User: A tryptophan lies in one strand of the site on my target, a (deoxy)nucleoside triphosphate pyrophosphohydrolase from Microbacteriaceae. What makes a 64-residue minibinder suit this surface?

Target: MVTSHMGAAVSEHIAVVAAVIIDSSDGMVLRTRRKRGLRSGGLWEFPGGKVEPGETAAGALKREIEEELGIHVVVGTALCSTNTVTSAGEIELTCMWAQLISARPTTSTDHDLLEWHSPREMPDIGWCQPDLEAVQLLRAGALPVP

Starting binder: MELESIELKNNILIAHFKKDRTEEEQKEIAKKIKEELKKLGIEIWAFDLDPKENRAIFPLSKLQ

Modelled complex:
């Protein structure tokens, strides 16, 4: 039995963060492909995860990226937010700029392919739907702001 | 602004706070550090505040 409730048609709100990770040495941005067998397997995403109780968005992102990819990032400001209404509730995805401060990742717990692309030339097919807004902003020339 | 120390390695500035600073005080000090860097012509777009490690990390590298 679901005990949570909020809003008219939606009973739960889930905050999810994703990292638009920049390697500042060449300006390239990481995209990752979800392993088959996982939710949305075979689709590209910016890596991230749920914000847990007591976490800030930036703290959650730093943690998720370290857990999944074994790298260190410094989180900047939000690029965009997208709300998706599902049968289980509302999901808010916030894509945040992140600067790589360690070596690039070579493996991932959740992903089977890691690619680095210039933002303006980021491929725009094969993505998870919530990530598409961030992809289009990158292709249009969005940059981190101070 | 009172820091225990500052170090610069690989174009990353690390500010170590004195142990008696609260998280809110650390946030204020980090904001002032960002402002001082801006006065020197160094604009950063991200920094990491780590209260558990008593430090803030400011990558100084610019996008290529």
């Amino acid at each position: 039995m679901v005990t949570s409730h909020m809003g008219a048609a939606v009973s739960e709100h889930i905050a999810v963060v994703a990292a638009v990770i920049i390697d500042s040495s060449d300006g390239m941005v990481l995209r990752t492909r979800r392993k088959r067998g996982l939710r949305s397997g075979g689709l590209w995403e910016f890596p991230g995860g749920k914000v847990e109780p007591g976490e800030t968005a930036a703290g959650a992102l730093k943690r998720e990226i370290e857990e999944e990819l074994g790298i260190h990032v410094v989180v900047g400001t939000a690029l965009c937010s997208t709300n998706t209404v599902t049968s289980a509730g509302e999901i808010e995805l916030t894509c945040m700029w992140a600067q790589l401060i360690s070596a690039r990742p070579t493996t991932s717990t959740d992903h089977d392919l890691l690619e680095w692309h210039s933002p303006r030339e980021m491929p725009d097919i094969g993505w998870c739907q919530p990530d598409l807004e961030a992809v289009q902003l990158l292709r249009a020339g969005a940059l981190p702001v101070p | 602004m009172e820091l225990e120390s500052i170090e610069l390695k690989n174009n990353i500035l690390i500010a170590h706070f004195k142990k008696d600073r609260t998280e809110e005080e650390q946030k204020e000090i980090a904001k002032k550090i960002k402002e001082e860097l801006k006065k020197l012509g160094i604009e950063i777009w991200a920094f990491d505040l780590d209260p558990k490690e008593n430090r803030a990390i400011f990558p100084l590298s610019k996008l290529q």

Advisor: Every structure and binding effect here comes from computation, not measurement. Each step swaps binder residues in the template, the best design so far, and is compared with it. The starting binder has no reliable pose on the target.

User: Take Ile44Leu, in a binder loop with no contacts to go on yet. Is binding up, down or flat?

Advisor: Up, by prediction, so Leu44 enters the template. The binder now settles into a pose, with Leu44 just brushing the target's Pro146. So faint a contact doesn't explain the gain.

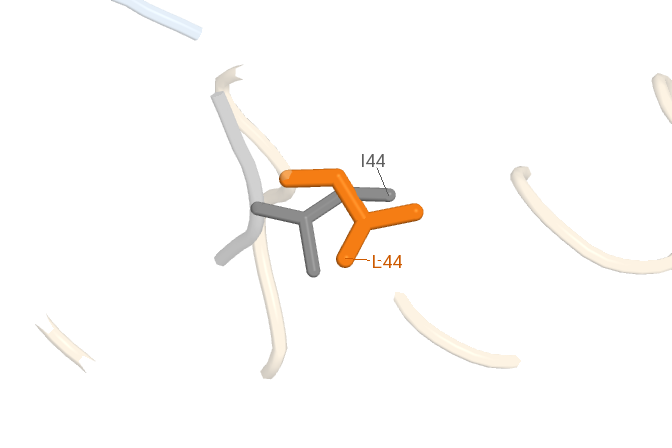
Ile44Leu has no target residue near enough to draw; close-ups show old side chains in gray, new ones in orange and target residues in blue. In every panel, a dashed line is a polar contact in that particular model; the discussion ignores those that don't recur across predictions.

User: Is Glu43Ala/Ala46Ser/Pro59Asp bad news? Loop residues Glu43 and Ala46 rest on the target's Pro146 and Val74 respectively, and strand residue Pro59 on its Val74, Gln99 and Ile101.

Advisor: Yes, predicted binding suffers badly, and no dependable pose remains. Asp59 would put a charge against greasy side chains, a plausible cost, but the swaps can't be judged separately.

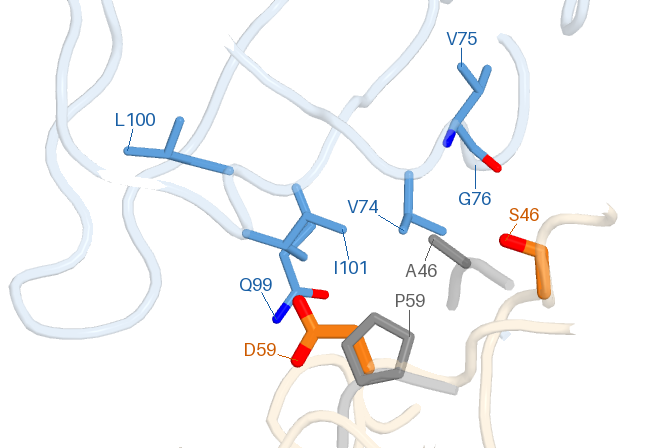
Pro59Asp and Ala46Ser appear with the target's Val74, Gln99 and Ile101.

User: Strand residue Asp48 lies against the target's Val74 and Lys62, forming a salt bridge with the lysine. Does Asp48Glu make a better binder than the template?

Advisor: Yes, it's the better binder in the prediction, and Glu48 is kept. It retains those contacts and adds a hydrogen bond to the target's His72. The extra methylene probably lets the carboxylate reach the histidine while still pairing with the lysine.

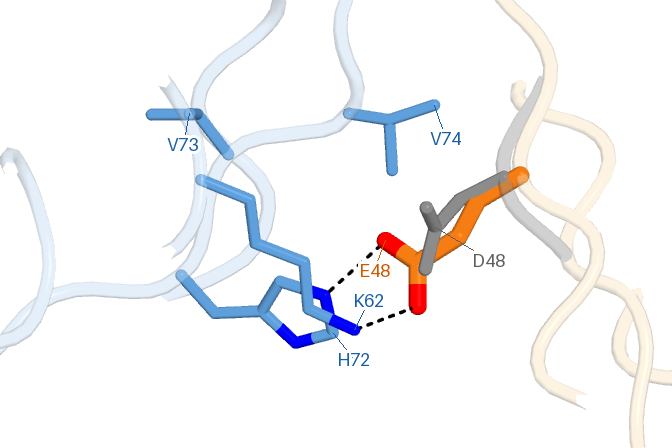
Asp48Glu is shown with the target's Lys62, His72 and Val74.

User: Does His16Asn/Gln26Lys/Ser61Gln give a better or a worse binder? Strand residue His16 and helix residue Gln26 have no lasting target contact, while loop residue Ser61 grazes the target's Ser24 and Gln99.

Advisor: A better one, as modelled, and all three carry forward. Asn16 and Lys26 stay off the interface. Gln61 lies against the target's Ser24 and Ser25 and makes a hydrogen bond with its Gln99 that involves backbone.

Elsewhere, binder Gln64 gains a backbone-to-backbone hydrogen bond with target Ser24 and contact with Ser25, and binder Pro59 settles on Ile101. Binder Ile57 eases off the target's Val74 and Ile101, and Leu63 leaves its Ile22. A longer polar side chain at 61 may suit the serine loop, though its share of the gain isn't isolated.

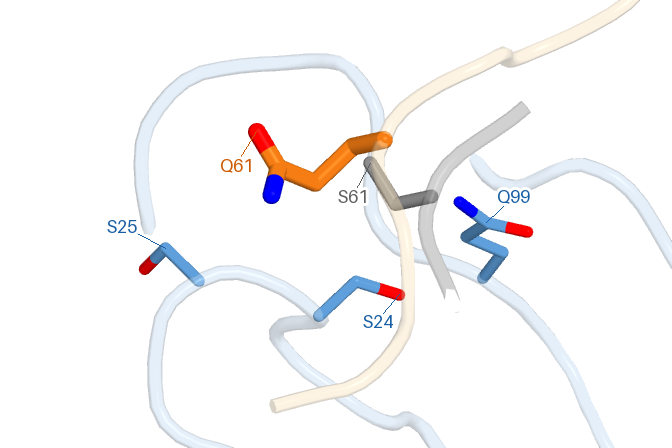
Ser61Gln is shown with the target's Ser24, Ser25 and Gln99.

User: Strand residue Asp50 also forms a salt bridge with the target's Lys62. Could Asp50Glu cost the binder some grip?

Advisor: Yes, the computed grip loosens sharply, and the pose becomes uncertain. The charge is unchanged, so geometry is the likely cause: the lengthening that helps at 48 may overshoot the lysine from here.

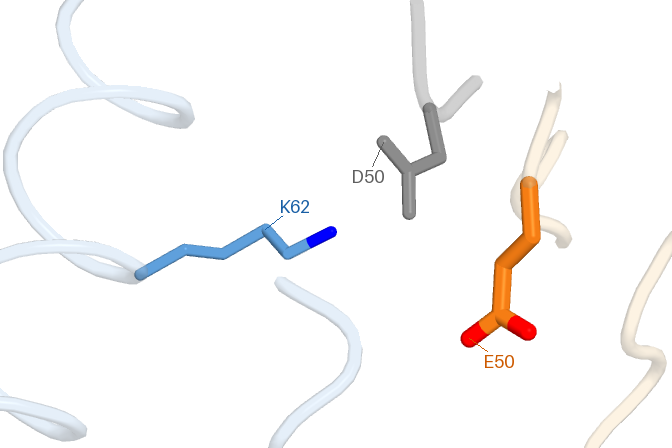
Asp50Glu is shown with the target's Lys62.

User: Up, down or flat for Glu48Asn? The glutamate holds the target's Lys62, His72 and Val74.

Advisor: Far down in the prediction, with no trustworthy pose. Asparagine is shorter and neutral, so it can't form the salt bridge. Aspartate is about the same size and supports a pose, which points to the lost charge.

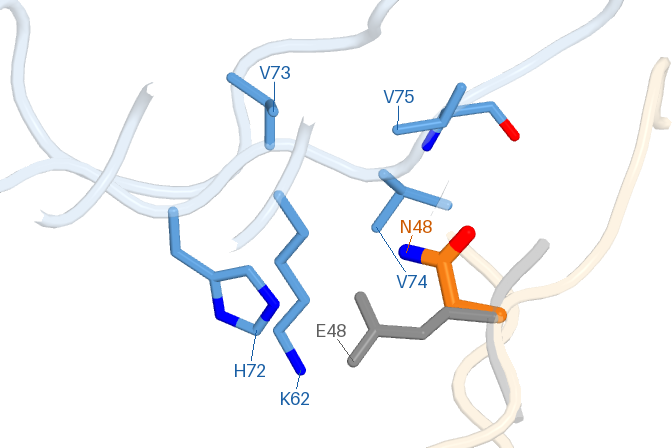
Glu48Asn is shown with the target's Lys62, His72 and Val74.

User: Is Ala46Glu/Gln61Val/Lys62Pro bad news? Ala46 sits on the target's Val74, Gln61 meets its Ser24, Ser25 and Gln99, and the binder's own Lys62, in a loop, skims target Ser24.

Advisor: Yes, modelled binding drops steeply and the binder has no clear placement. Glu46 would bring charge to a nonpolar contact, Val61 removes a polar side chain, and Pro62 constrains the backbone. Any of these could be responsible.

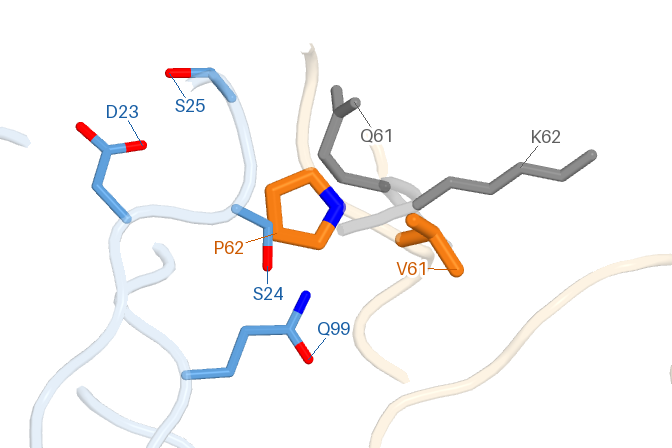
Gln61Val and Lys62Pro appear with the target's Ser24, Ser25 and Gln99.

User: Does Trp45Met/Ile57Phe/Gln64Lys improve on the template? Loop residue Trp45 covers the target's Ile22, Trp97, Ala98, Gln99 and Pro144. Strand residue Ile57 lightly touches its His72, Val74 and Ile101. Terminal Gln64 bonds to its Ser24 backbone and lies against Ser25 and Asp26.

Advisor: No, it's predicted to be a much poorer binder, without a settled pose. Flexible methionine probably can't replace the broad, flat indole, although the other swaps may contribute.

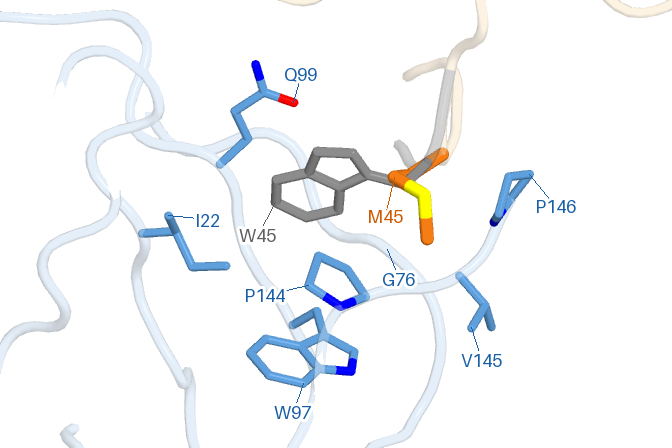
Trp45Met is shown with the target's Ile22, Trp97, Gln99 and Pro144.

User: Glu43 leans on the target's Pro146. Better or worse with Glu43Asp?

Advisor: Much worse, by computation, although a pose survives. Asp43 makes no lasting target contact. Binder Trp45 shifts off the target's Ile22 and onto Gly76, and binder Glu48 loses its hydrogen bond to His72. Glutamate's length seems to help seat the whole binder, in a way the same charge on a shorter side chain can't.

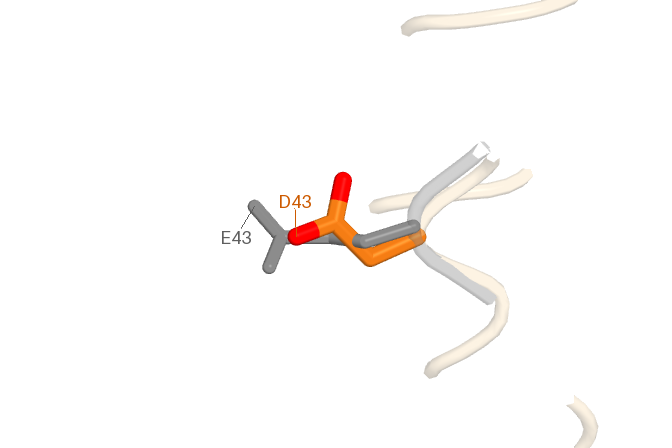
Glu43Asp is shown with no target residue close enough to draw.

User: Could Ala46Trp/Glu48Ser/Lys62Ser cost some grip? Ala46 contacts the target's Val74, Glu48 its Lys62, His72 and Val74, and binder Lys62 just reaches its Ser24.

Advisor: Yes, the predicted grip is far looser, and no reliable pose emerges. Ser48 gives up the salt bridge and Trp46 may crowd a spot that fits alanine, but this step can't apportion the loss.

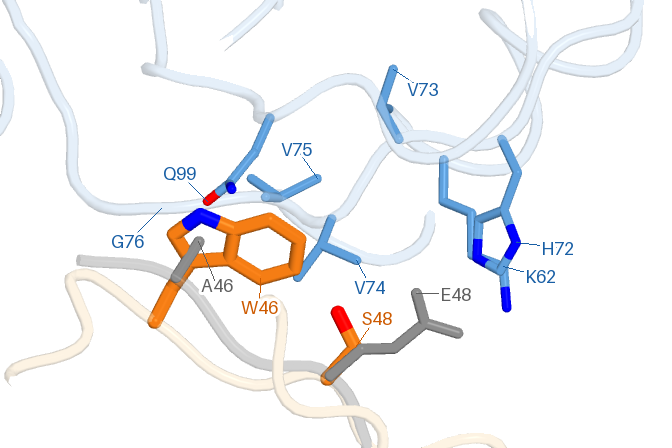
Ala46Trp and Glu48Ser appear with the target's Lys62, His72 and Val74.

User: Up, down or flat for Trp45Phe/Arg55Glu/Pro59Val? Trp45 spans the patch around the target's Trp97, strand residue Arg55 has no stable partner on the target, and Pro59 meets its Val74, Gln99 and Ile101.

Advisor: Down a long way, as modelled, though still with a pose. Phe45 keeps the tryptophan's partners except target Ala98, Val59 loses target Ile101, and Glu55 stays uninvolved. Binder Gln61 lets go of Ser24 and Gln99, and Leu63 of Pro144. Binder Asn11 gains a hydrogen bond to target Ser24 and Ile57 presses on Val74, evidently too little to compensate. Altered packing at 45 and 59 may unsettle the neighbouring loop.

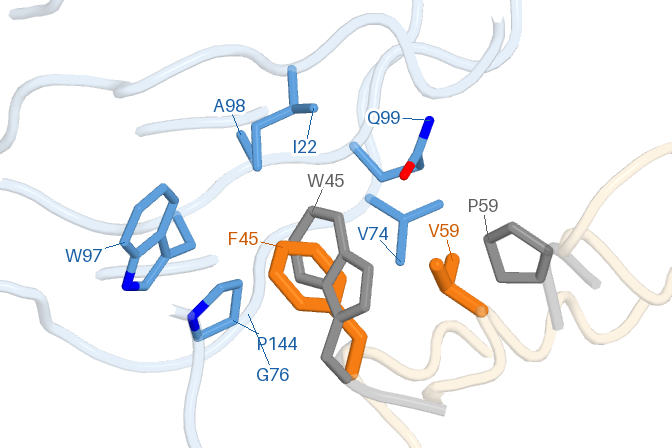
Trp45Phe and Pro59Val appear with the target's Ile22, Val74, Trp97, Ala98 and Gln99.

User: Is Glu48Ser alone bad news, given the glutamate's contacts with the target's Lys62, His72 and Val74?

Advisor: Yes, computed binding suffers greatly and the pose is unresolved. This swap is enough without changes at 46 and 62. Like asparagine, serine is short and uncharged, which suggests the target's lysine needs an acid here.

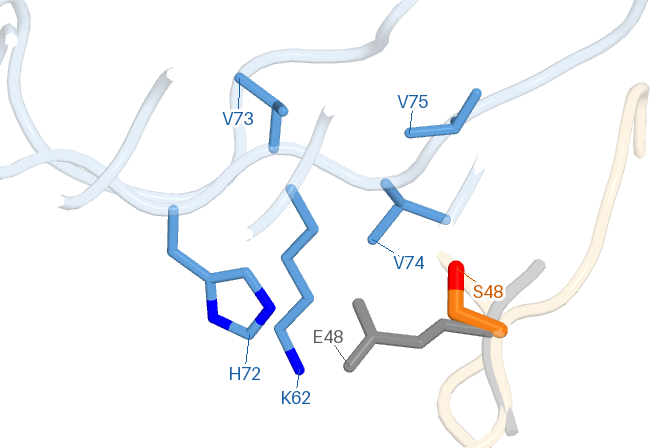
Glu48Ser is shown with the target's Lys62, His72 and Val74.

User: Is Glu43Gln/Ile57Asp/Gln61Asn a better binder than the template? Glu43 rests on the target's Pro146, Ile57 brushes its His72, Val74 and Ile101, and Gln61 engages its Ser24, Ser25 and Gln99.

Advisor: No, it's far poorer in the prediction, with no convincing pose. Asp57 would bring charge beside nonpolar residues, Asn61 shortens the reach, and Gln43 drops a charge. Which matters most is unresolved.

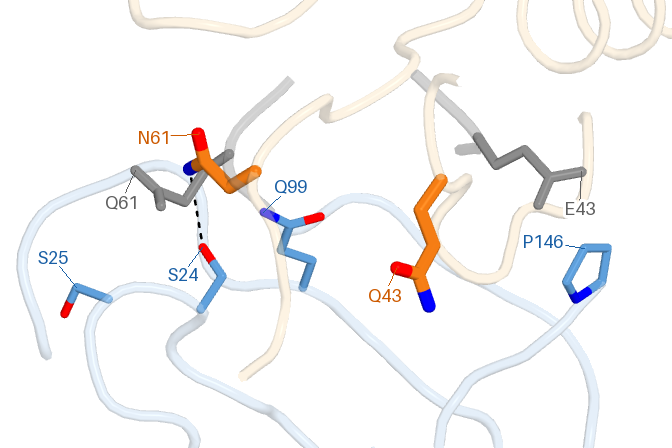
Gln61Asn and Glu43Gln appear with the target's Ser24, Ser25, Gln99 and Pro146.

User: Loop residue Leu63 nestles against the target's Pro144. Better or worse with Leu63Gln?

Advisor: Much worse, as predicted, and the binder finds no firm position. A polar amide is probably a poor substitute for leucine against proline's hydrocarbon ring.

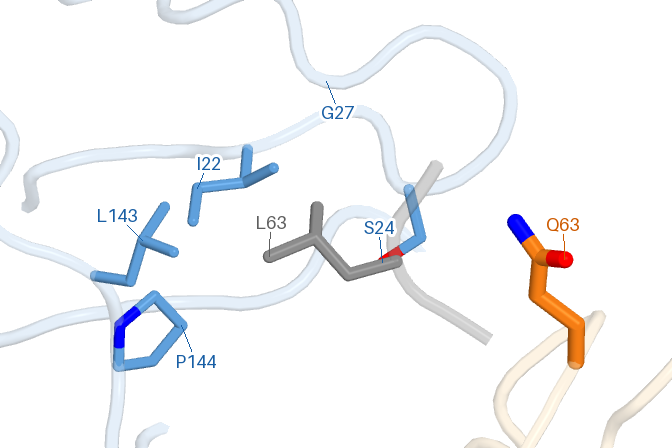
Leu63Gln is shown with the target's Ile22, Leu143 and Pro144.

User: Could Trp45Phe alone cost some grip? The tryptophan lies across the target's Ile22, Trp97, Ala98, Gln99 and Pro144.

Advisor: Yes, the modelled grip weakens severely, with no dependable pose. Phenylalanine does hold a pose alongside Glu55 and Val59, but both variants fare badly. Being aromatic seems insufficient; the patch probably needs the indole's larger surface.

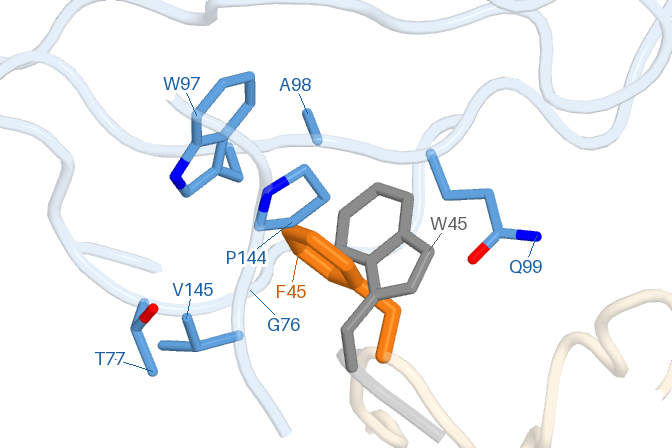
Trp45Phe is shown with the target's Trp97, Ala98, Gln99 and Pro144.

User: Up, down or flat for Arg21Lys/Ala30Ser/Leu44Ile? Loop residue Arg21 and helix residue Ala30 make no persistent target contact, and Leu44 grazes the target's Pro146.

Advisor: Up, by prediction, and all three join the template. Lys21 and Ser30 remain off the interface, and Ile44, the original residue, grazes Pro146 just as leucine does. Binder Asn10 now meets the target's Ser24 and Ser25, and Ile12 its Gln99. Meanwhile binder Ala46 leaves target Val74, Pro59 leaves Ile101 and Gln61 leaves Ser24. The swapped residues' own contacts don't explain the gain, which may reflect a small reseating.

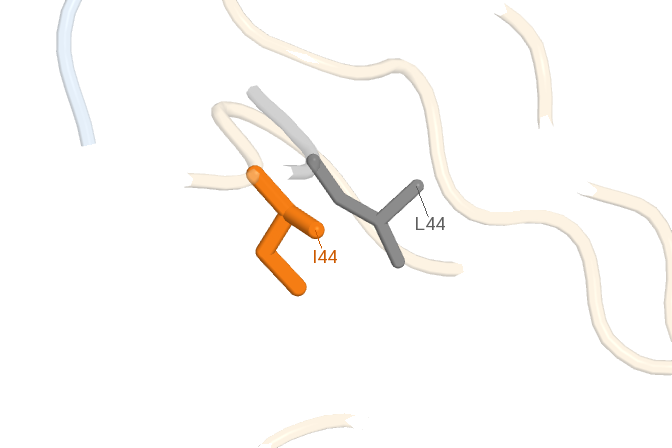
Leu44Ile is shown with no target residue within drawing range.

User: Which design is best overall, and what does this target want?

Advisor: That last template is the best, predicted to bind far better than the start and with a confidently modelled interface. It carries His16Asn/Arg21Lys/Gln26Lys/Ala30Ser/Asp48Glu/Ser61Gln.

Final binder: MELESIELKNNILIANFKKDKTEEEKKEISKKIKEELKKLGIEIWAFELDPKENRAIFPLQKLQ

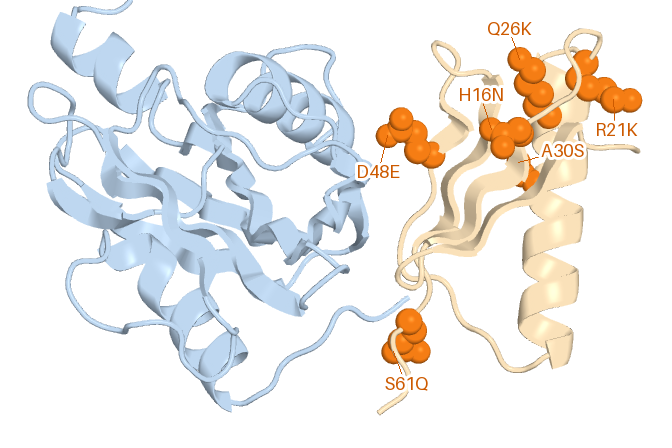
The final complex has the target in pale blue, the binder in pale orange and side chains that differ from the start as orange spheres.

The predictions favor a broad tryptophan at binder position 45, covering the target's Ile22, Gly76, Trp97, Ala98, Gln99, Pro144 and Val145. They also favor acids of particular lengths: Glu48 to reach the target's Lys62 and His72, the shorter Asp50, and Glu43 against its Pro146.

Binder Ile12, Ile57 and Pro59 supply nonpolar cover for the target's Val74, Gln99 and Ile101. At the edges, binder Asn10 meets the target's Ser24 and Ser25, and Gln61 ends up hydrogen bonded to its Pro144 backbone and resting on Pro146. Support for these residues is less direct, since none is swapped alone.

The predictions argue against a smaller side chain at 45, a neutral one at 48, shortening 43, lengthening 50, or replacing Leu63 with polar glutamine. Charges facing the target's Val74 and Ile101 also look unfavorable, though that evidence comes only from combined swaps.